The starting design is a 63-residue minibinder that lays its second helix across a largely hydrophobic face of a bacterial phospholipase D family protein, with its second strand alongside.

Target sequence: MRKKSIHVAAYSFTSKPIATALYMASIRGVDVKVIADKKSNSGKYSAVNYLANHNVPVRLNGNYPIFHHKFMVIDGVSLETGSFNYSAAAASKNAENVLLLWNVPQIAANYDNEWNKLWNEATLIKPNY

Starting binder sequence: MTDREKRERKLRRILNKIKNAGAEIFYKKGQIIIKRDITGKEYIDFIEFFILMPDFPDIIEEV

The two are predicted to dock like this:
């Protein structure tokens, strides 16, 4: 039985395509939850309000100087991680990398355990219509 | 076209983009190792692929 979940840890989250994909997954029944850095997502270009307004649980973690994670755990067994923010970086000139591990539960579970700790200490965003 | 058929078509299009961009994808019992030195546009495609692919296990097995 597939456990449908997407757990996101983000620094700056401004990517509309990614936010839309997460929302669409949530309306298909996927349990989508997002943690984002508090300070870097206080502006109008952040996608966190879009997600919260679409009933995707979002929490802000401001307990660190920078919440600098950039990873996504799917179903507790698959992991995406890397240097790239979930931002509109279409013209990026930075050297970046991404790693995508499909069905590697030992590694994904370690990330998901950390994700849960970070989620439990974060503050929920209420919808702002 | 159904919503599922639209998502499948999108997934296949993104997969072809990832392959054409020279990403190394290793499907050995469901494991994937993905490209370094990725552009911002390719990154968005990778994330959308990652979000979509659990719903289409047959496509994953093709790769």
């Amino acid at each position: 039985m597939r456990k449908k979940s997407i757990h996101v840890a983000a620094y700056s989250f401004t990517s509309k395509p990614i936010a839309t994909a997460l929302y669409m997954a949530s309306i298909r029944g996927v349990d989508v939850k997002v943690i984002a850095d508090k300070k870097s997502n206080s502006g109008k270009y952040s996608a966190v309000n879009y997600l919260a307004n679409h009933n995707v649980p979002v929490r802000l973690n401001g307990n660190y100087p920078i919440f600098h994670h950039k990873f996504m755990v799917i179903d507790g067994v698959s992991l995406e991680t890397g240097s790239f923010n979930y931002s509109a970086a279409a013209a990026s000139k930075n050297a970046e990398n991404v790693l995508l591990l499909w069905n590697v539960p030992q590694i994904a579970a370690n990330y998901d355990n950390e994700w849960n700790k970070l989620w439990n200490e974060a503050t929920l965003i209420k919808p702002n219509y | 076209m159904t919503d599922r058929e639209k998502r499948e078509r999108k997934l296949r299009r993104i997969l072809n983009k990832i392959k054409n961009a020279g990403a190394e994808i290793f499907y050995k019992k469901g494991q994937i190792i993905i490209k370094r030195d990725i552009t911002g546009k390719e990154y968005i495609d990778f994330i959308e692929f990652f979000i979509l692919m659990p719903d289409f296990p047959d496509i994953i097995e093709e790769v």

All structures here are predicted, and every verdict on binding rests on computed interfaces rather than measurements.

The binder's second helix supplies most of the contacts. Its Tyr43 hydrogen-bonds to target Glu80, while its Ile47, Phe50 and Ile51 cover a patch that includes target Ile18, Leu22, Met72 and Ile74. At the far end, binder Asp55 forms salt bridges with target Arg2 and Arg28. Each design below is made from, and compared with, the best so far, called the parent sequence.

We begin with I44T, at a helix position where isoleucine rests against target Pro17. Once the replacement is made, the predicted interaction is about the same as in the parent sequence. Threonine still reaches Pro17, so a smaller branched side chain seems adequate here. Ile44 is retained.

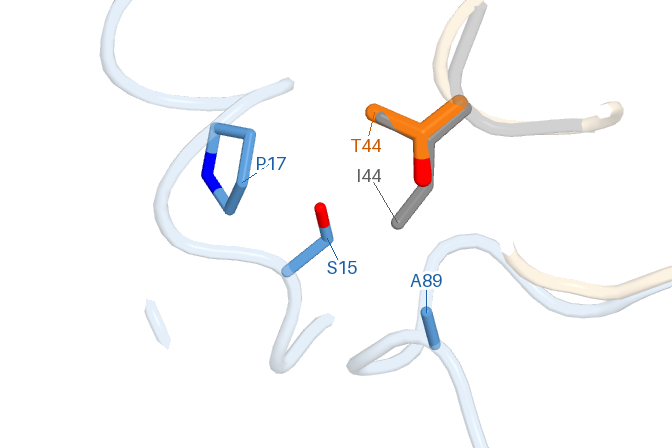
I44T near target Ser15, Pro17 and Ala89, with the old side chain gray, the new one orange and target residues blue. Dashes in these pictures mark polar contacts in a single prediction; the text goes by what most predictions agree on, which may be fewer bonds.

In R7D+F50Y, the original Arg7 lies against the like-charged target Arg28, and Phe50 nestles among target Met72, Ile74, Leu79, Glu80 and Leu100. The variant's predicted affinity comes out behind that of the parent sequence. The binder cannot be placed reliably. Burying a tyrosine hydroxyl may cost more than relieving the charge repulsion gains, but the two effects are not separated.

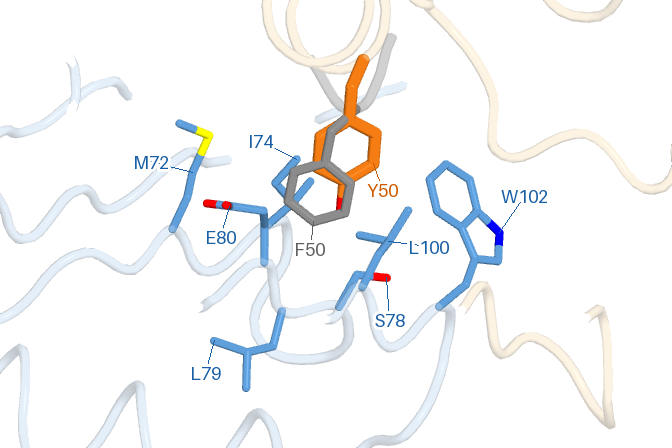
F50Y among target Met72, Ile74, Glu80 and Leu100.

K41P+I47Y changes two helix residues: Lys41, with no lasting target contact, and Ile47, which touches target Ile18, Glu80 and Tyr86. This binder is predicted to stick less well than the parent sequence, and its position becomes uncertain. Proline could disturb the start of the helix, or tyrosine could overfill the space around position 47.

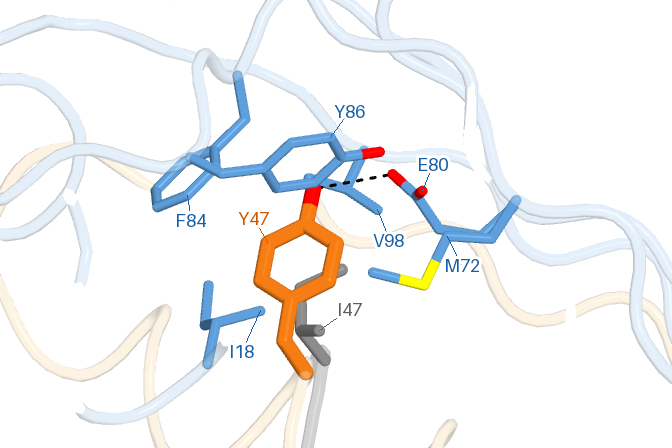
I47Y near target Ile18, Glu80 and Tyr86.

G30I+G40L replaces a loop glycine that grazes target Trp102 and a helix glycine that grazes target Phe84 and Ala90. With both changes made, the modelled interaction is weakened. No dependable binding arrangement emerges. Glycine allows close approach and unusual backbone angles, and either site may need that freedom.

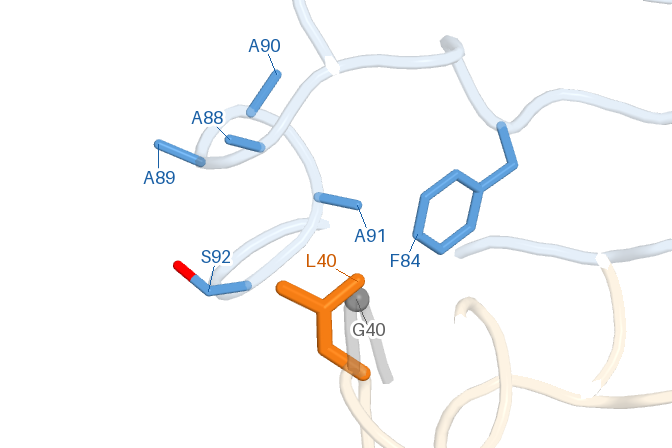
G40L near target Phe84 and Ala90.

In I32L+M53L, the strand residue Ile32 starts against target Leu100 and the helix residue Met53 against target Trp102. Predicted affinity comes out ahead, and this design becomes the parent sequence. Both leucines touch Trp102, Leu32 makes a backbone hydrogen bond with it, and binder Ile33 gains contact with target Leu101. The binder's strand appears to pair better with the target's, though neither replacement can take sole credit.

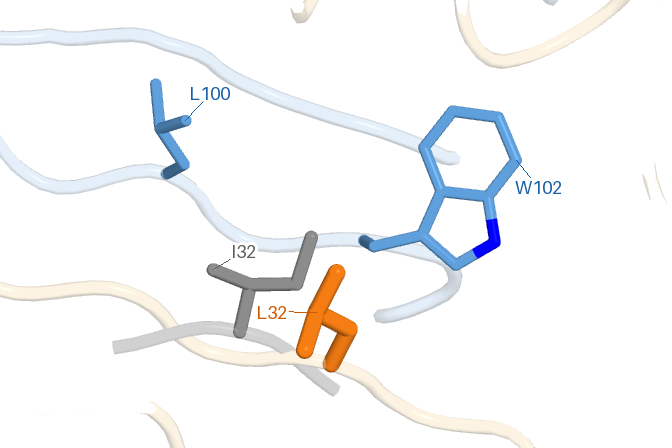
I32L beside target Leu100 and Trp102.

L11V+R36A alters Leu11, a first-helix residue with no steady target contact, and Arg36, whose backbone hydrogen-bonds to target Val98. The resulting binder is predicted to stick far better than the parent sequence, and takes its place. Ala36 keeps the backbone bond and Val11 stays clear of the target, so the contacts do not explain the gain. Removing a long charged side chain might ease strand pairing, or valine might adjust the binder's core.

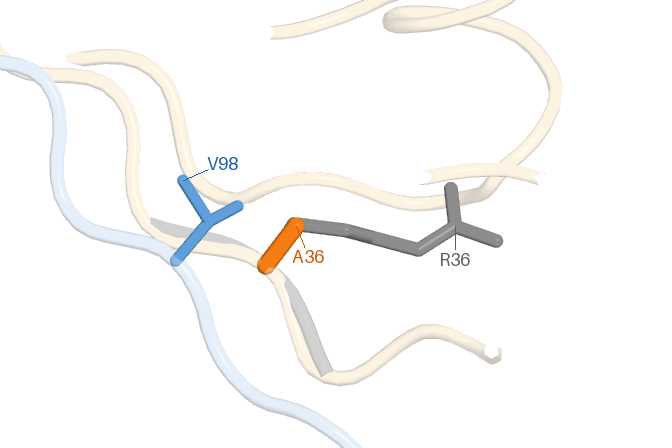
R36A beside target Val98.

Next is Q31V+D55T. Gln31 hydrogen-bonds to the backbone of target Asn103 and touches target Val104, while Asp55 pairs with target Arg2, Lys4 and Arg28. Once these replacements are made, the predicted interaction is undermined. Both new residues merely brush the target. Valine cannot make a side-chain hydrogen bond and threonine carries no charge, so either loss could be responsible.

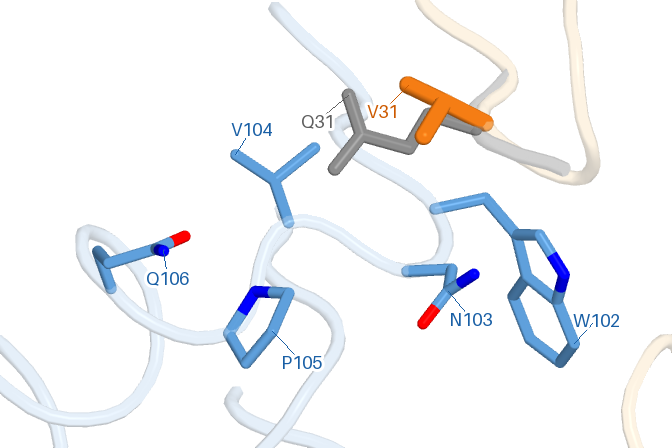
Q31V near target Trp102, Asn103 and Val104.

P54I replaces a proline late in the second helix that touches target Ile74 and Trp102. Its computed affinity comes out ahead, making it the new parent sequence. Isoleucine reaches target Lys4, Ile6 and Val30 as well as Ile74, and binder Phe50 now meets Trp102. A few contacts disappear, including the salt bridge from Asp55 to target Lys4. The larger aliphatic side chain probably fills a hollow that proline leaves partly empty.

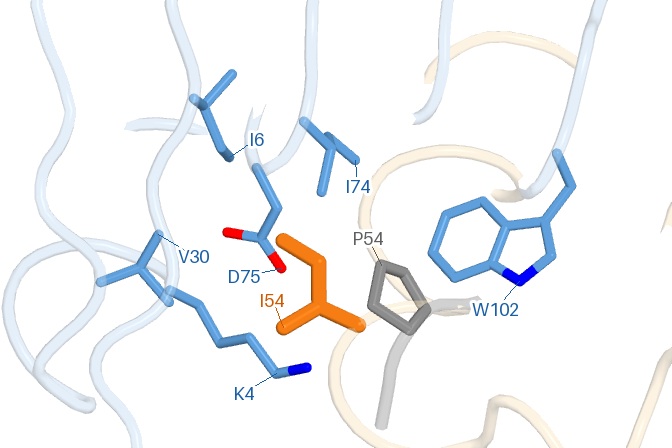
P54I among target Lys4, Ile6, Val30 and Ile74.

A36R+I54P restores two starting residues, replacing the alanine bonded through its backbone to target Val98 and the isoleucine in that hollow. This binder is predicted to stick far worse than the parent sequence. Pro54 returns to target Ile74 and Trp102. Arg36 keeps its backbone bond, but binder Gly40 and Lys41 lose theirs to target Asn94 and Ser92. Val11 is still present and the drop seems larger than undoing P54I would explain, hinting that alanine at 36 matters.

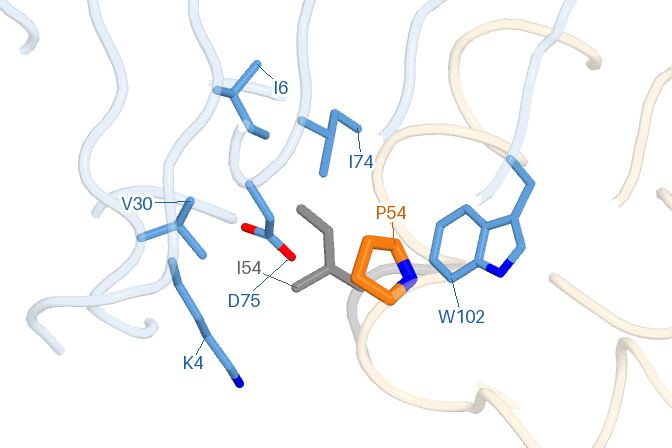
I54P near target Ile74 and Trp102.

I33M+A36E changes two strand residues, Ile33 against target Leu101 and Ala36 opposite target Val98. With this pair in place, the modelled interaction is greatly weakened. Methionine touches both Leu101 and target Val104, and glutamate keeps the backbone bond, but binder Ile34 loses its packing against target Leu100. Since arginine and glutamate both accompany large losses, position 36 may disfavor long charged side chains of either sign, although neither is tested alone.

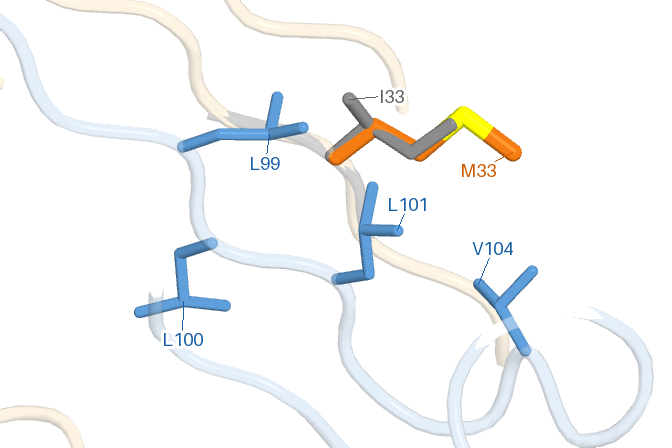
I33M near target Leu101 and Val104.

I60V shortens a third-helix residue that leans on target Trp102. Its predicted affinity comes out even with the parent sequence, which stays unchanged. Valine keeps the contact, and the backbone of binder Ile54 gains a hydrogen bond to target Lys4. The extra methyl group of isoleucine apparently contributes little.

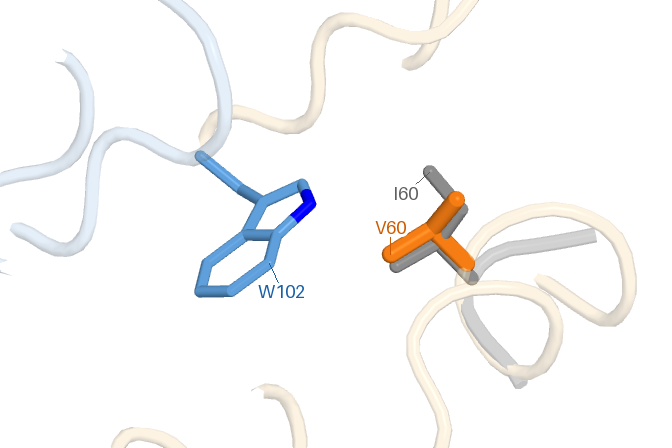
I60V beside target Trp102.

In I38V+D45E, Ile38 has a backbone hydrogen bond to target Glu96 and touches both Glu96 and Val98, whereas Asp45 has no regular target partner. This binder is expected to stick about as well as the parent sequence, and is not carried forward. Val38 keeps the Glu96 contacts but loses Val98, and Glu45 remains off the interface. New hydrogen bonds from binder Tyr43 to the backbone of target Thr81 and Gly82 may compensate.

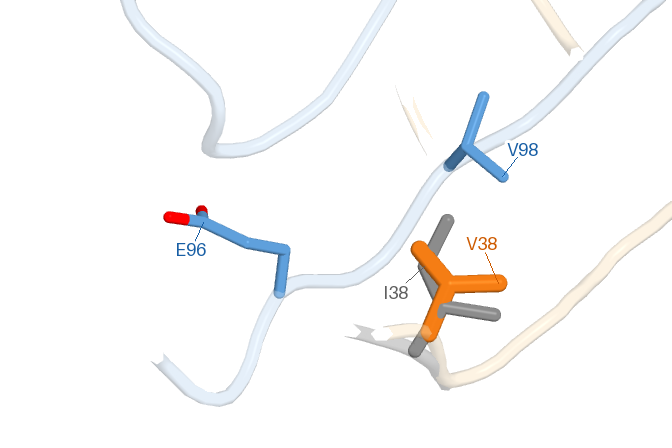
I38V beside target Glu96 and Val98.

F49P+I51V acts on the middle of the second helix, where Phe49 touches target Leu100 and Ile51 touches target Ile6 and Leu22. Once these changes are made, the predicted interaction is severely undermined. Pro49 has no steady contact, and Val51 reaches only target Ala21. Binder Ile47 and Phe50 also lose target Tyr86 and Met72, respectively. Proline lacks the amide hydrogen a helix needs, so distortion is plausible, though the shorter valine may contribute.

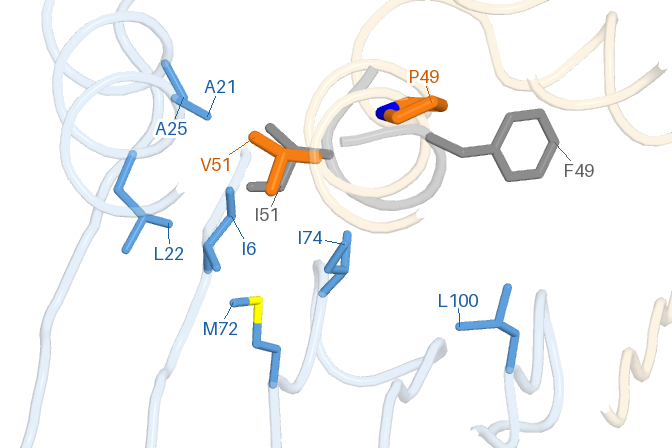
F49P and I51V near target Ile6, Ala21, Leu22 and Leu100.

Q31N+I34M replaces the glutamine bonded to target Asn103 and an isoleucine that meets target Leu100 through both backbone and side chain. The variant's computed affinity comes out behind. Asn31 touches Asn103 without the hydrogen bond, and Met34 keeps only its backbone bond. Asparagine may be too short, while methionine lacks the beta branching that suits a strand.

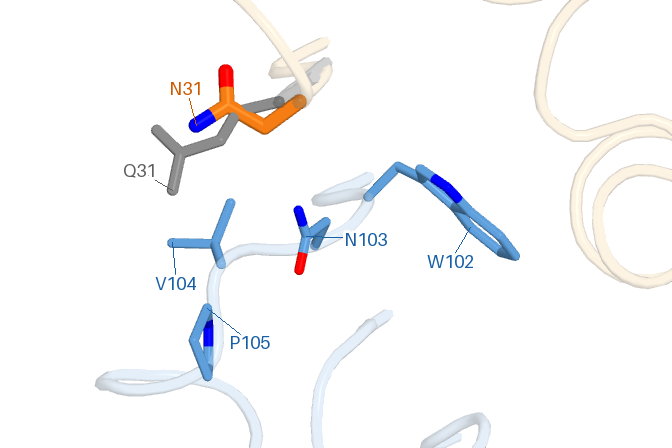
Q31N near target Asn103 and Val104.

In I18L+K35L, the binder's Ile18 has no steady target contact, and its Lys35 only skims target Asn97, Val98 and Leu99. This binder is predicted to stick far worse than the parent sequence. Leu35 gains packing against Leu99, and the new leucine at 18 stays off the interface, so the contacts offer no explanation. An added hydrophobic contact does not guarantee a better prediction.

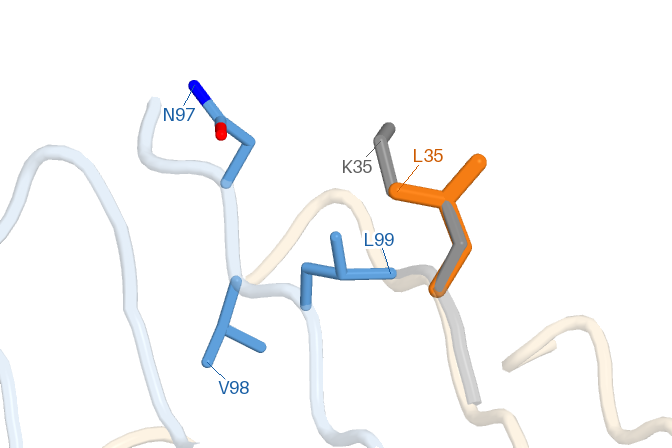
K35L near target Asn97, Val98 and Leu99.

L53W enlarges a helix residue that rests on target Trp102. After this single replacement, the modelled interaction is weaker. The new ring touches target Leu100 as well as Trp102, but binder Ile51 and Ile54 both lose target Ile6, and binder Ile60 loses Trp102. The bulky ring probably displaces neighbors that fit well around leucine.

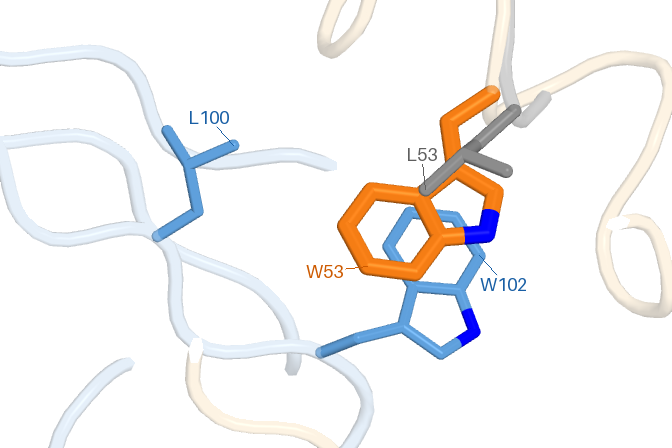
L53W beside target Leu100 and Trp102.

G30Y+L32F changes Gly30, whose backbone hydrogen-bonds to target Asn103, and Leu32, whose backbone bonds to target Trp102. Predicted affinity falls far behind that of the parent sequence. Phe32 keeps its bond and adds packing against Trp102, but Tyr30 loses contact, and farther away binder Lys41 loses its bond to target Ser92. The rings may shift the whole strand. Both designs that replace Gly30 fare worse, though each carries a second change.

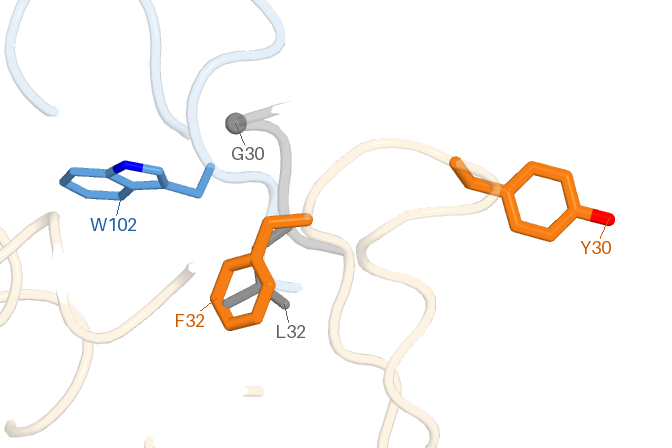
G30Y and L32F near target Trp102.

I38A+F46T trims two residues that touch target Val98, with Ile38 also contacting target Glu96. This binder is predicted to stick less well than the parent sequence. Ala38 retains only its backbone bond to Glu96, Thr46 still reaches Val98, and binder Gly40 and Lys41 lose their bonds to target Asn94 and Ser92. Shrinking both side chains likely removes support where strand meets helix.

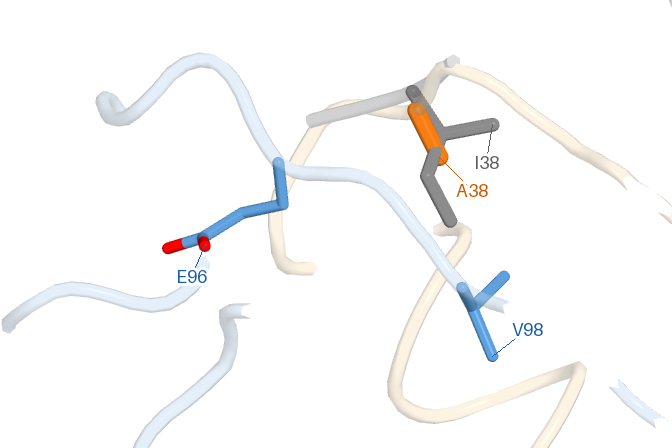
I38A beside target Glu96 and Val98.

The best design overall carries L11V+I32L+R36A+M53L+P54I. It has a confidently modelled interface and is predicted to bind far better than the starting design.

Final binder sequence: MTDREKRERKVRRILNKIKNAGAEIFYKKGQLIIKADITGKEYIDFIEFFILLIDFPDIIEEV

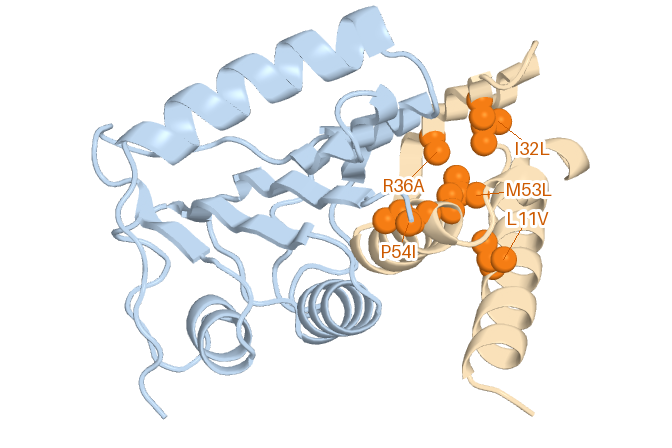
The whole final complex, with the target pale blue, the binder pale orange and side chains that differ from the start as orange spheres.

For this target, the predictions favor a paired strand next to a hydrophobic helix. Binder positions 32, 34, 36 and 38 make backbone hydrogen bonds with target Trp102, Leu100, Val98 and Glu96. They appear to suit leucine at 32, isoleucine at 34, alanine at 36, and isoleucine or valine at 38. Glycines at 30 and 40 and glutamine at 31 add hydrogen bonds at the two ends.

On the helix, the favored arrangement has Tyr43 bonded to target Glu80, phenylalanines at 46, 49 and 50, and aliphatic residues at 47, 51, 53 and 54. Asp55 supplies a negative charge opposite target Arg28. The clearest single lessons are isoleucine over proline at 54 and leucine over tryptophan at 53, while positions 44 and 60 tolerate slightly smaller residues. With less certainty, because the changes come in pairs, the predictions advise against long charged side chains at 36, bulk in place of the two glycines, proline at 41 or 49, and tyrosine at 47 or 50.